Designing a minibinder against a Tsarbombavirus helix-turn-helix protein

How do you grip a surface where acidic and basic side chains are mixed in with a few nonpolar ones? Charged groups give up their water reluctantly, so a binder has to offer them suitable partners while fitting whatever lies between them. That was the problem posed by this site on an HTH cro/C1-type domain-containing protein from an unclassified Tsarbombavirus.

The target sequence was: MTNKKTTKSTATPKRMKKYRMDKGFTIYTLAERLGVDESSVCNWENGQKYPRRGNLMALEDTLGVSYRELFEDLTPEEMREIDNRRYKREQA

The starting design, a 90-residue minibinder, was: NAREVKRAPLRRGRRIARRILKEFGLKGSRRAKRIAFRIARRLVKKFMAKNKAPPEDASYAELSAYFKKLRKAMRKLRRRLRRVARKLAQ

Folding the sequences together gives this model.
């Protein structure tokens, strides 16, 4: 649906991705925790869909941040920080 | 974590089997549980053999495509388990 590349070269994930990784969740484990399909988590993180109120509240509770923080676009600096966290974790 | 991610479809199949058994009043049947979990395990393993889970850092398009295939496979599993559970509940 959003993989046209003619609209955006590479869609920036929502900041939800950062907060999910901060809590140590994969897409699978977060989806399991929330009782939703993994595609729902993907769609929320890539901006394709917004969670309905019940899922939104569960998401906020689980990640410890408000919806206003979750659905801003990641900045290039935040993207690099996420990549660096992964790199450092693999070295340790 | 990588191994935990790869085993997620198996957990999904077991959960589906458990829900179907509950739906048909078969939670207390050891025979029904054995049959349902065996079917779920076999079908999920077949799916996993044909469909490698992408890494966590794969594109959302790639992840979404994989999850759509997984959802389709789980729908087929659910249909098969309902058919079997109906016969076992007779």
């Amino acid at each position: 649906m959003t993989n046209k590349k003619t609209t955006k070269s590479t869609a920036t994930p929502k900041r939800m991705k950062k907060y999910r990784m901060d809590k140590g969740f994969t897409i699978y484990t977060l989806a399991e925790r929330l009782g939703v399909d993994e595609s729902s988590v993907c769609n929320w993180e890539n901006g394709q869909k917004y969670p309905r109120r019940g899922n939104l509240m569960a998401l906020e509770d689980t990640l410890g941040v408000s919806y206003r923080e979750l659905f801003e676009d990641l900045t290039p600096e935040e993207m690099r920080e996420i990549d660096n966290r992964r790199y450092k974790r693999e070295q340790a | 974590n990588a191994r935990e991610v790869k085993r997620a479809p198996l957990r999904r199949g077991r959960r589906i089997a458990r829900r179907i058994l509950k739906e048909f009043g078969l939670k207390g049947s050891r025979r029904a549980k054995r049959i349902a979990f065996r079917i779920a395990r076999r079908l999920v393993k077949k799916f996993m053999a044909k469909n490698k889970a992408p890494p966590e850092d794969a594109s959302y398009a790639e992840l979404s495509a994989y999850f759509k295939k997984l959802r389709k496979a789980m729908r087929k599993l659910r249909r098969r388990l309902r058919r079997v559970a109906r016969k076992l509940a007779q």

Every structure and binding change described here was predicted by computation, and none was observed in an experiment.

At the start, V5 and A8 in the binder's first helix rested on target Y28, while R11 and R12 formed salt bridges with target E32 and E38. In a binder loop, E56 and D57 paired with target R20 and R86. In the third helix, F67 lay across target I27, Y28, E38, S39 and C42, flanked by binder Y60 and R71. Each trial altered the best design so far, which I will call the reference.

Trial 1. Y60T replaced a third-helix tyrosine that lay against target P13, C42, E45 and N46 and hydrogen-bonded to E45. It seemed from the prediction that the variant bound less strongly than the reference. No reliable pose emerged, but threonine may have been too short to replace the ring's contacts in this design.

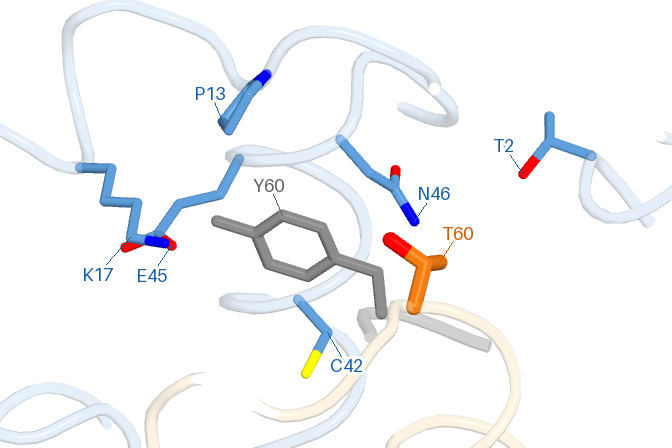
Y60T laid onto the earlier design's pose, with the old side chain gray, the new one orange, and target residues including P13, C42, E45 and N46 blue. These views use one predicted model apiece and draw its polar contacts as dashes; only those that persist from model to model count as bonds in the text.

Trial 2. Y60R exchanged the same tyrosine, with its hydrogen bond to target E45, for a long, positive side chain. Once it was made, the predicted interaction was undermined. You might have imagined a salt bridge to E45, but the binder could not be placed with confidence, so the cause stayed open.

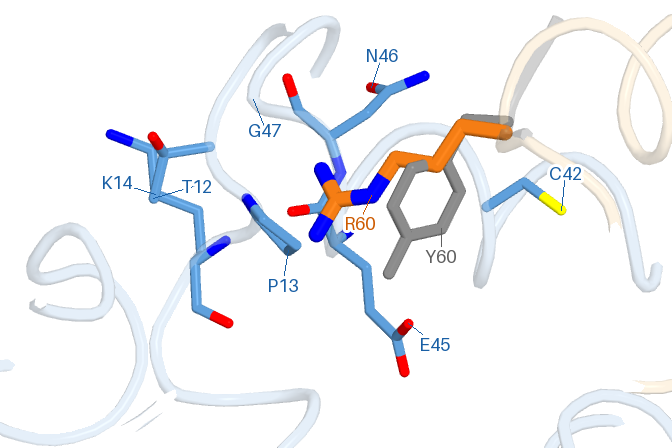
Y60R laid onto the earlier design's pose, near target P13, C42, E45 and N46.

Trial 3. R15H changed a first-helix arginine that only grazed target E32. Now, when it came to this substitution, modelled binding got worse. There was no dependable pose to inspect, though histidine, being shorter and mostly neutral, may have lost an attraction to that glutamate.

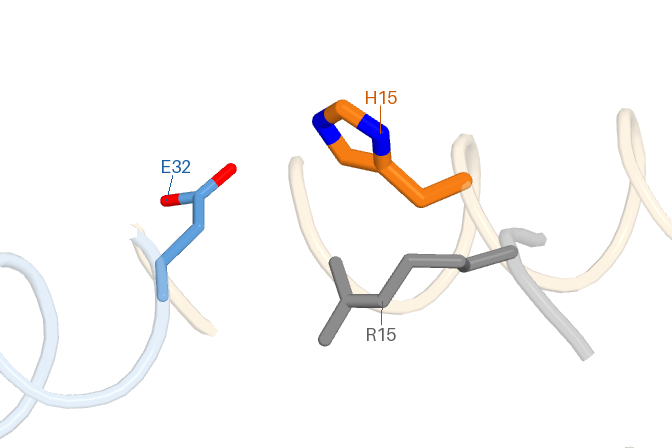
R15H beside target E32.

Trial 4. P9L replaced a first-helix proline that had no lasting contact with the target. Should it be made, the model predicted, recognition would improve greatly, and this variant became the reference. L9 settled against target Y28. Binder Y60 also shifted, leaving target P13 and E45 to touch Q48 and hydrogen-bond to N43. Leucine probably supplied a nonpolar partner for the Y28 ring, and removing proline may also have steadied the helix.

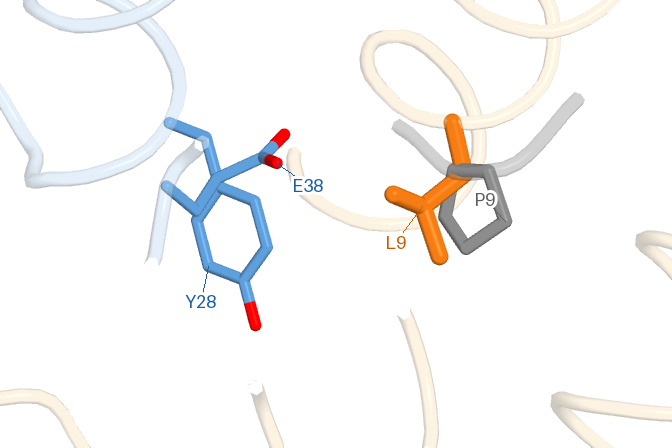
P9L with target Y28 and E38.

Trial 5. Y60H and R71E came together in the third helix. Y60 now touched target A11, C42, N46 and Q48 and hydrogen-bonded to N43, while R71 hydrogen-bonded to target S39. For this pair, the model expected binding to fall. H60 kept only target N46, and E71 sat close to the like charges of target D37 and E38. Lost packing, repulsion or both could have been responsible.

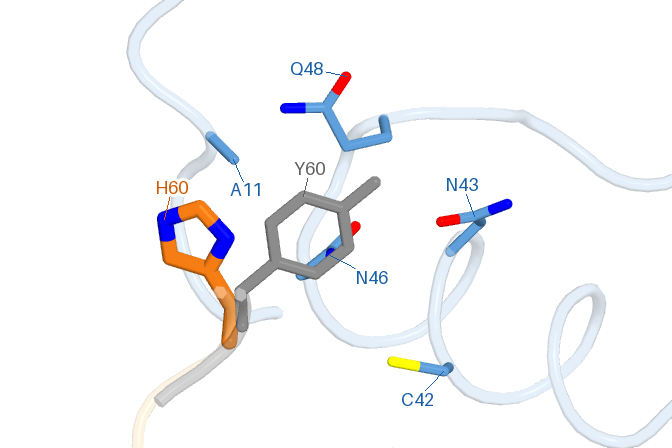
Y60H with target A11, C42, N43, N46 and Q48.

Trial 6. Y60S and L63N replaced that same tyrosine and a third-helix leucine resting on target I27 and C42. It seemed that the modelled variant bound less strongly than the reference. Both new side chains merely brushed the target, although binder Y66 gained a hydrogen bond to target Y28. The small polar pair probably covered the surface around C42 less well, but their effects could not be separated.

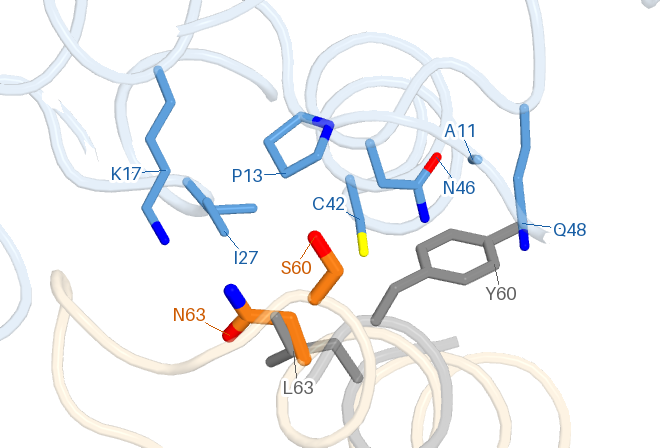
Y60S and L63N with target residues including P13, K17, I27, C42 and N46.

Trial 7. E56M changed a loop glutamate that, in this reference, lightly touched target K17, R20, F25 and T26. Once it was made, the computed interaction was severely undermined. M56 made a backbone hydrogen bond to target R20 and lay against M21, G24 and T26. Other contacts appeared too, but binder A8 left target Y28, F67 left target S39, and Y60 lost its bond to target N43. Perhaps the new packing could not repay this rearrangement and the loss of an acid near two basic residues.

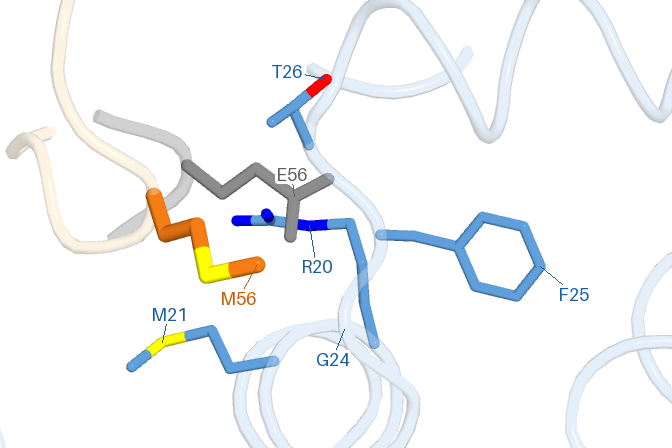
E56M with target R20, M21, G24 and T26, the old binder laid onto the new pose.

Trial 8. L9F and L63V altered two leucines, the first on target Y28 and the second on target I27 and C42. When it came to this pair, predicted binding got much worse, and no trustworthy pose remained. Phenylalanine may have been too bulky, or valine too short and less suited to a helix, but neither was tested alone.

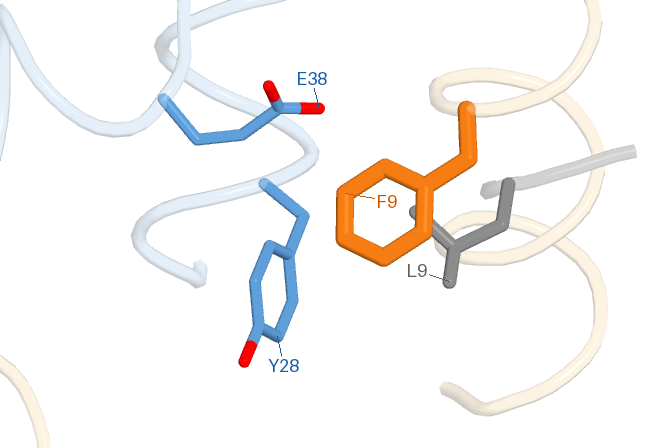
L9F with target Y28 and E38.

Trial 9. Y60T was now made with L9 in place, where the tyrosine reached target A11, C42, N43, N46 and Q48. Should it be made here, the prediction ran, recognition would deteriorate. T60 touched only target N46. Binder E56 gained hydrogen bonds, but R71 came near the like charge of target K49. The tyrosine's broad reach apparently still counted in this setting.

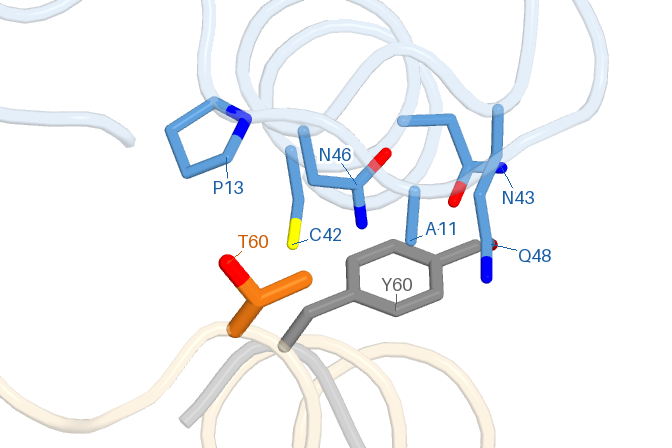
Y60T with target residues including A11, C42, N43, N46 and Q48.

Trial 10. D57N removed the charge from a loop aspartate lying against target R86. For this substitution, the model expected binding to fall. Asparagine kept the contact, so the likely cost was a weaker attraction to the positive arginine.

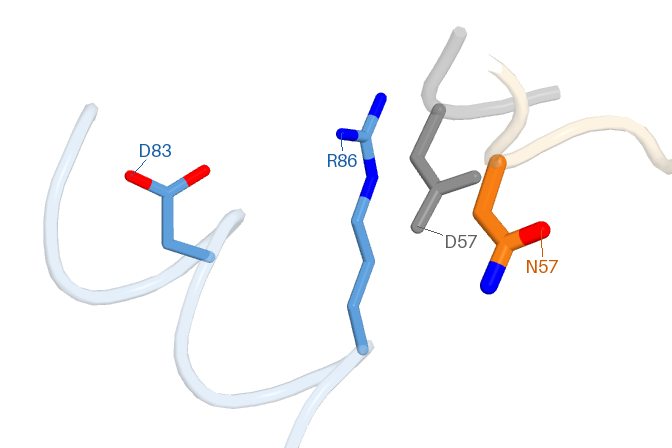
D57N with target D83 and R86.

Trial 11. R71Q replaced the third-helix arginine that hydrogen-bonded to target S39. It seemed, by computation, that the variant bound less strongly than the reference. Q71 scarcely reached target D37 and S39. As with the earlier glutamate, this suggested that a long, positive side chain better suited that acidic neighbourhood.

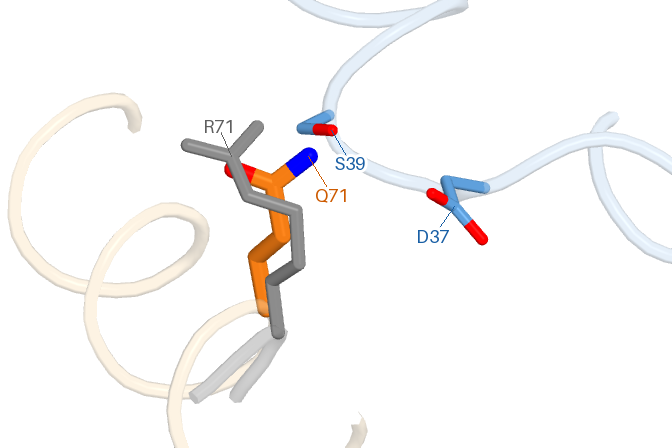
R71Q with target D37 and S39.

Trial 12. A53R and Y60N changed a loop alanine that skimmed target Y28 and the tyrosine that hydrogen-bonded to target N43. Once both were made, the predicted interaction was badly undermined. The binder's position became uncertain, so there were no contacts to explain the loss or to tie it to either substitution.

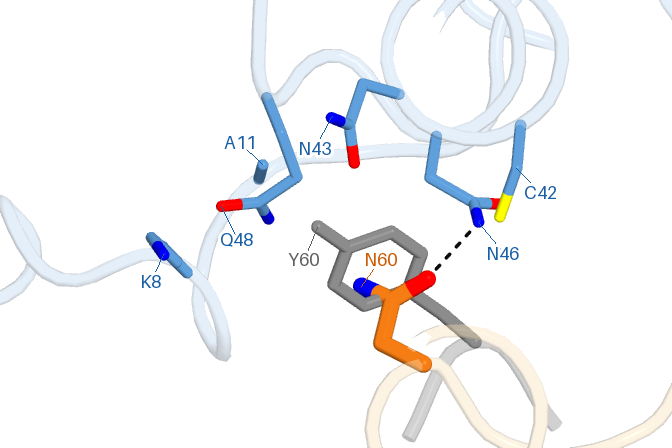
Y60N with target residues including C42, N43, N46 and Q48.

Trial 13. D57N, at the aspartate against target R86, was combined with M74W, at a third-helix methionine without a consistent target contact. Now, when it came to this pair, modelled binding got better, and both substitutions entered the reference. W74 hydrogen-bonded to target E38, and binder L70 closed onto the same residue. N57 just brushed target D83, and Y60 lost its bond to target N43. Since D57N alone had done worse, the gain pointed to tryptophan, whose ring NH can donate to a carboxylate, though the two may have cooperated.

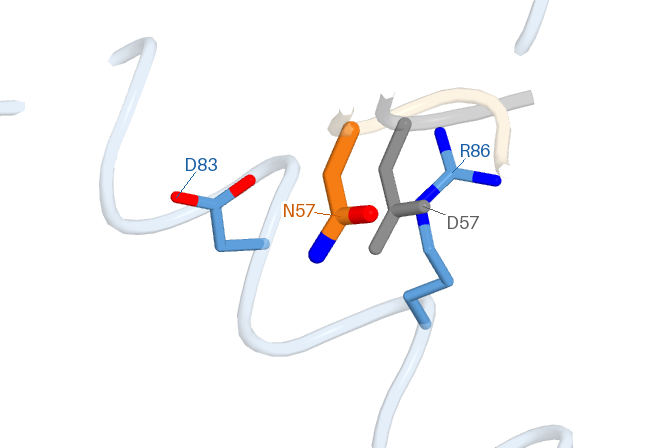
D57N with target D83 and R86.

Trial 14. E56L replaced the loop glutamate, which now formed a salt bridge with target R20 and a backbone hydrogen bond to K17. Should it be made, the model said, recognition would deteriorate sharply. L56 hardly touched target T26 and R86, and both polar links were gone. A nonpolar side chain presumably could not hold the loop in the same way.

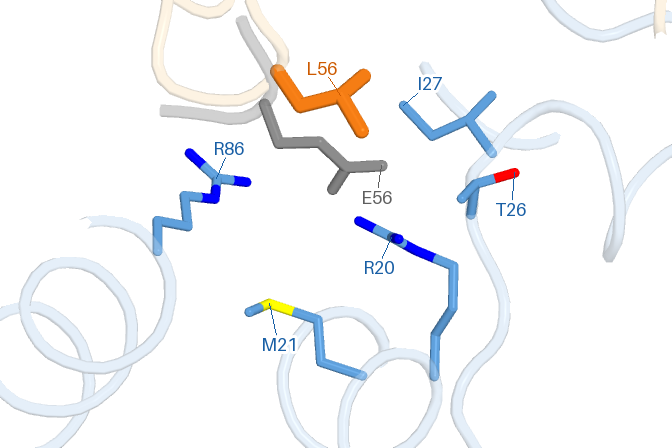
E56L with target R20, M21, T26, I27 and R86.

Trial 15. R12N removed a first-helix arginine that formed salt bridges with target D37 and E38. For this substitution, the model expected binding to hold about level, and the reference was kept. N12 only grazed E38, but binder R78 picked up a salt bridge with target D37, which may have offset the loss.

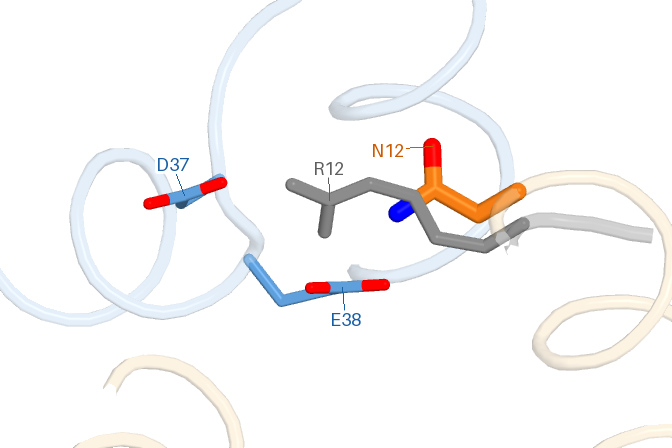
R12N with target D37 and E38.

Trial 16. E56M was tried in the newer reference, where the glutamate engaged target K17 and R20. It seemed from the model that the variant bound far less strongly. M56 lost both links and made only glancing contact with target R86 and E90, suggesting that a flexible but uncharged chain could not stand in for the acid.

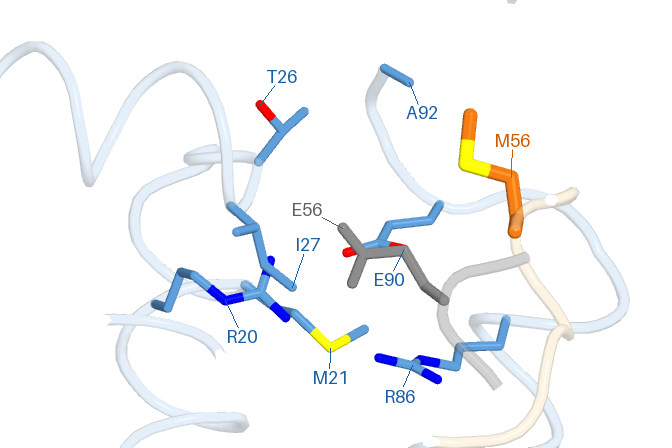
E56M with target residues including R20, M21, R86 and E90.

Trial 17. W74E replaced the tryptophan that hydrogen-bonded to target E38. Once it was made, the computed interaction was greatly undermined. No convincing pose was found, but the substitution removed a hydrogen-bond donor and probably brought negative charge toward target D37 and E38.

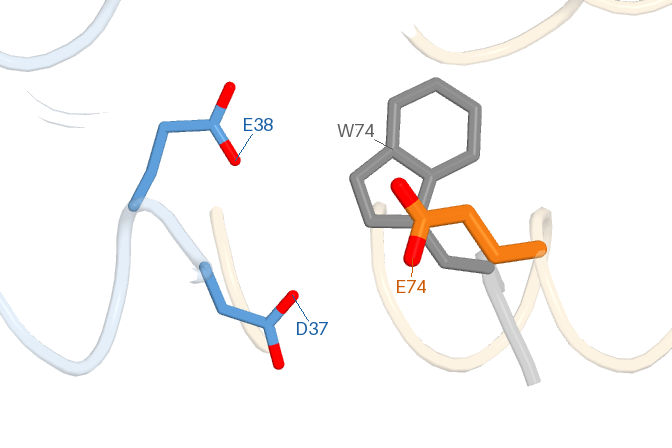
W74E with target D37 and E38.

Trial 18. E56K reversed the charge of the glutamate paired with target R20. When it came to lysine, predicted binding got worse. K56 lost the links to target K17 and R20 and faintly touched E90. Losing the acid was again the likely cost, although the contacts did not explain why lysine did less harm than leucine or methionine.

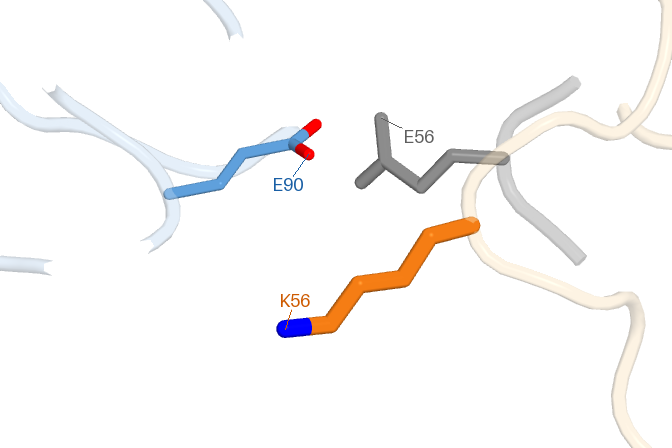
E56K with target E90, the old binder laid onto the new pose.

Trial 19. Y60T was made in the reference carrying L9, N57 and W74, where the tyrosine rested only on target N46. Should it be made here, the model predicted, recognition would improve, and the variant became the reference. T60 also rested on N46. With its other partners already gone, the ring may have become dispensable, but the contacts did not show why threonine was better.

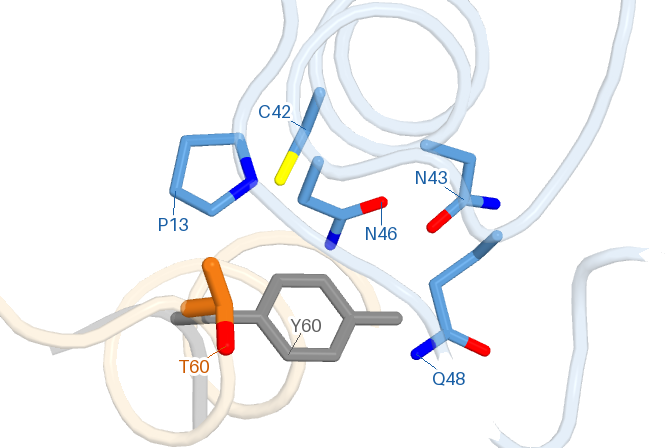
Y60T with target P13, C42, N43, N46 and Q48.

The best design overall thus carried P9L, D57N, Y60T and M74W. It had a confidently modelled interface and was predicted to bind far better than the start.

Its sequence was: NAREVKRALLRRGRRIARRILKEFGLKGSRRAKRIAFRIARRLVKKFMAKNKAPPENASTAELSAYFKKLRKAWRKLRRRLRRVARKLAQ

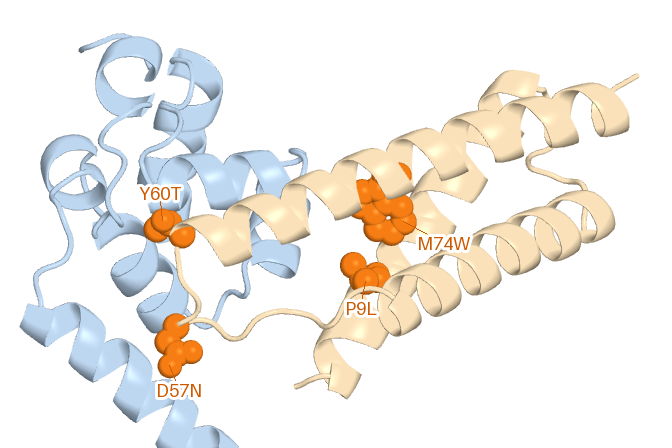
The whole final complex, with the target pale blue, the binder pale orange, and side chains that differ from the start as orange spheres.

So what did this target want? The predictions favored nonpolar cover for target Y28 and its neighbours I27 and C42. Leucine at binder position 9 added to the packing from V5, A8 and F67, which were never varied. Facing the target's acidic E32, D37 and E38, they favored positive charges and hydrogen-bond donors, notably arginine at 15 and 71 and tryptophan at 74, while R12 could give way to asparagine. Facing target K17 and R20, they favored glutamate at 56 over every replacement tried.

The predictions argued against removing that glutamate and against placing acids near target D37 and E38. Shrinking binder L63 also looked unfavorable, though it was only tested in pairs. Position 60 depended on its setting: tyrosine was favored while it reached broadly across the target, and threonine only in the design where the ring touched N46 alone.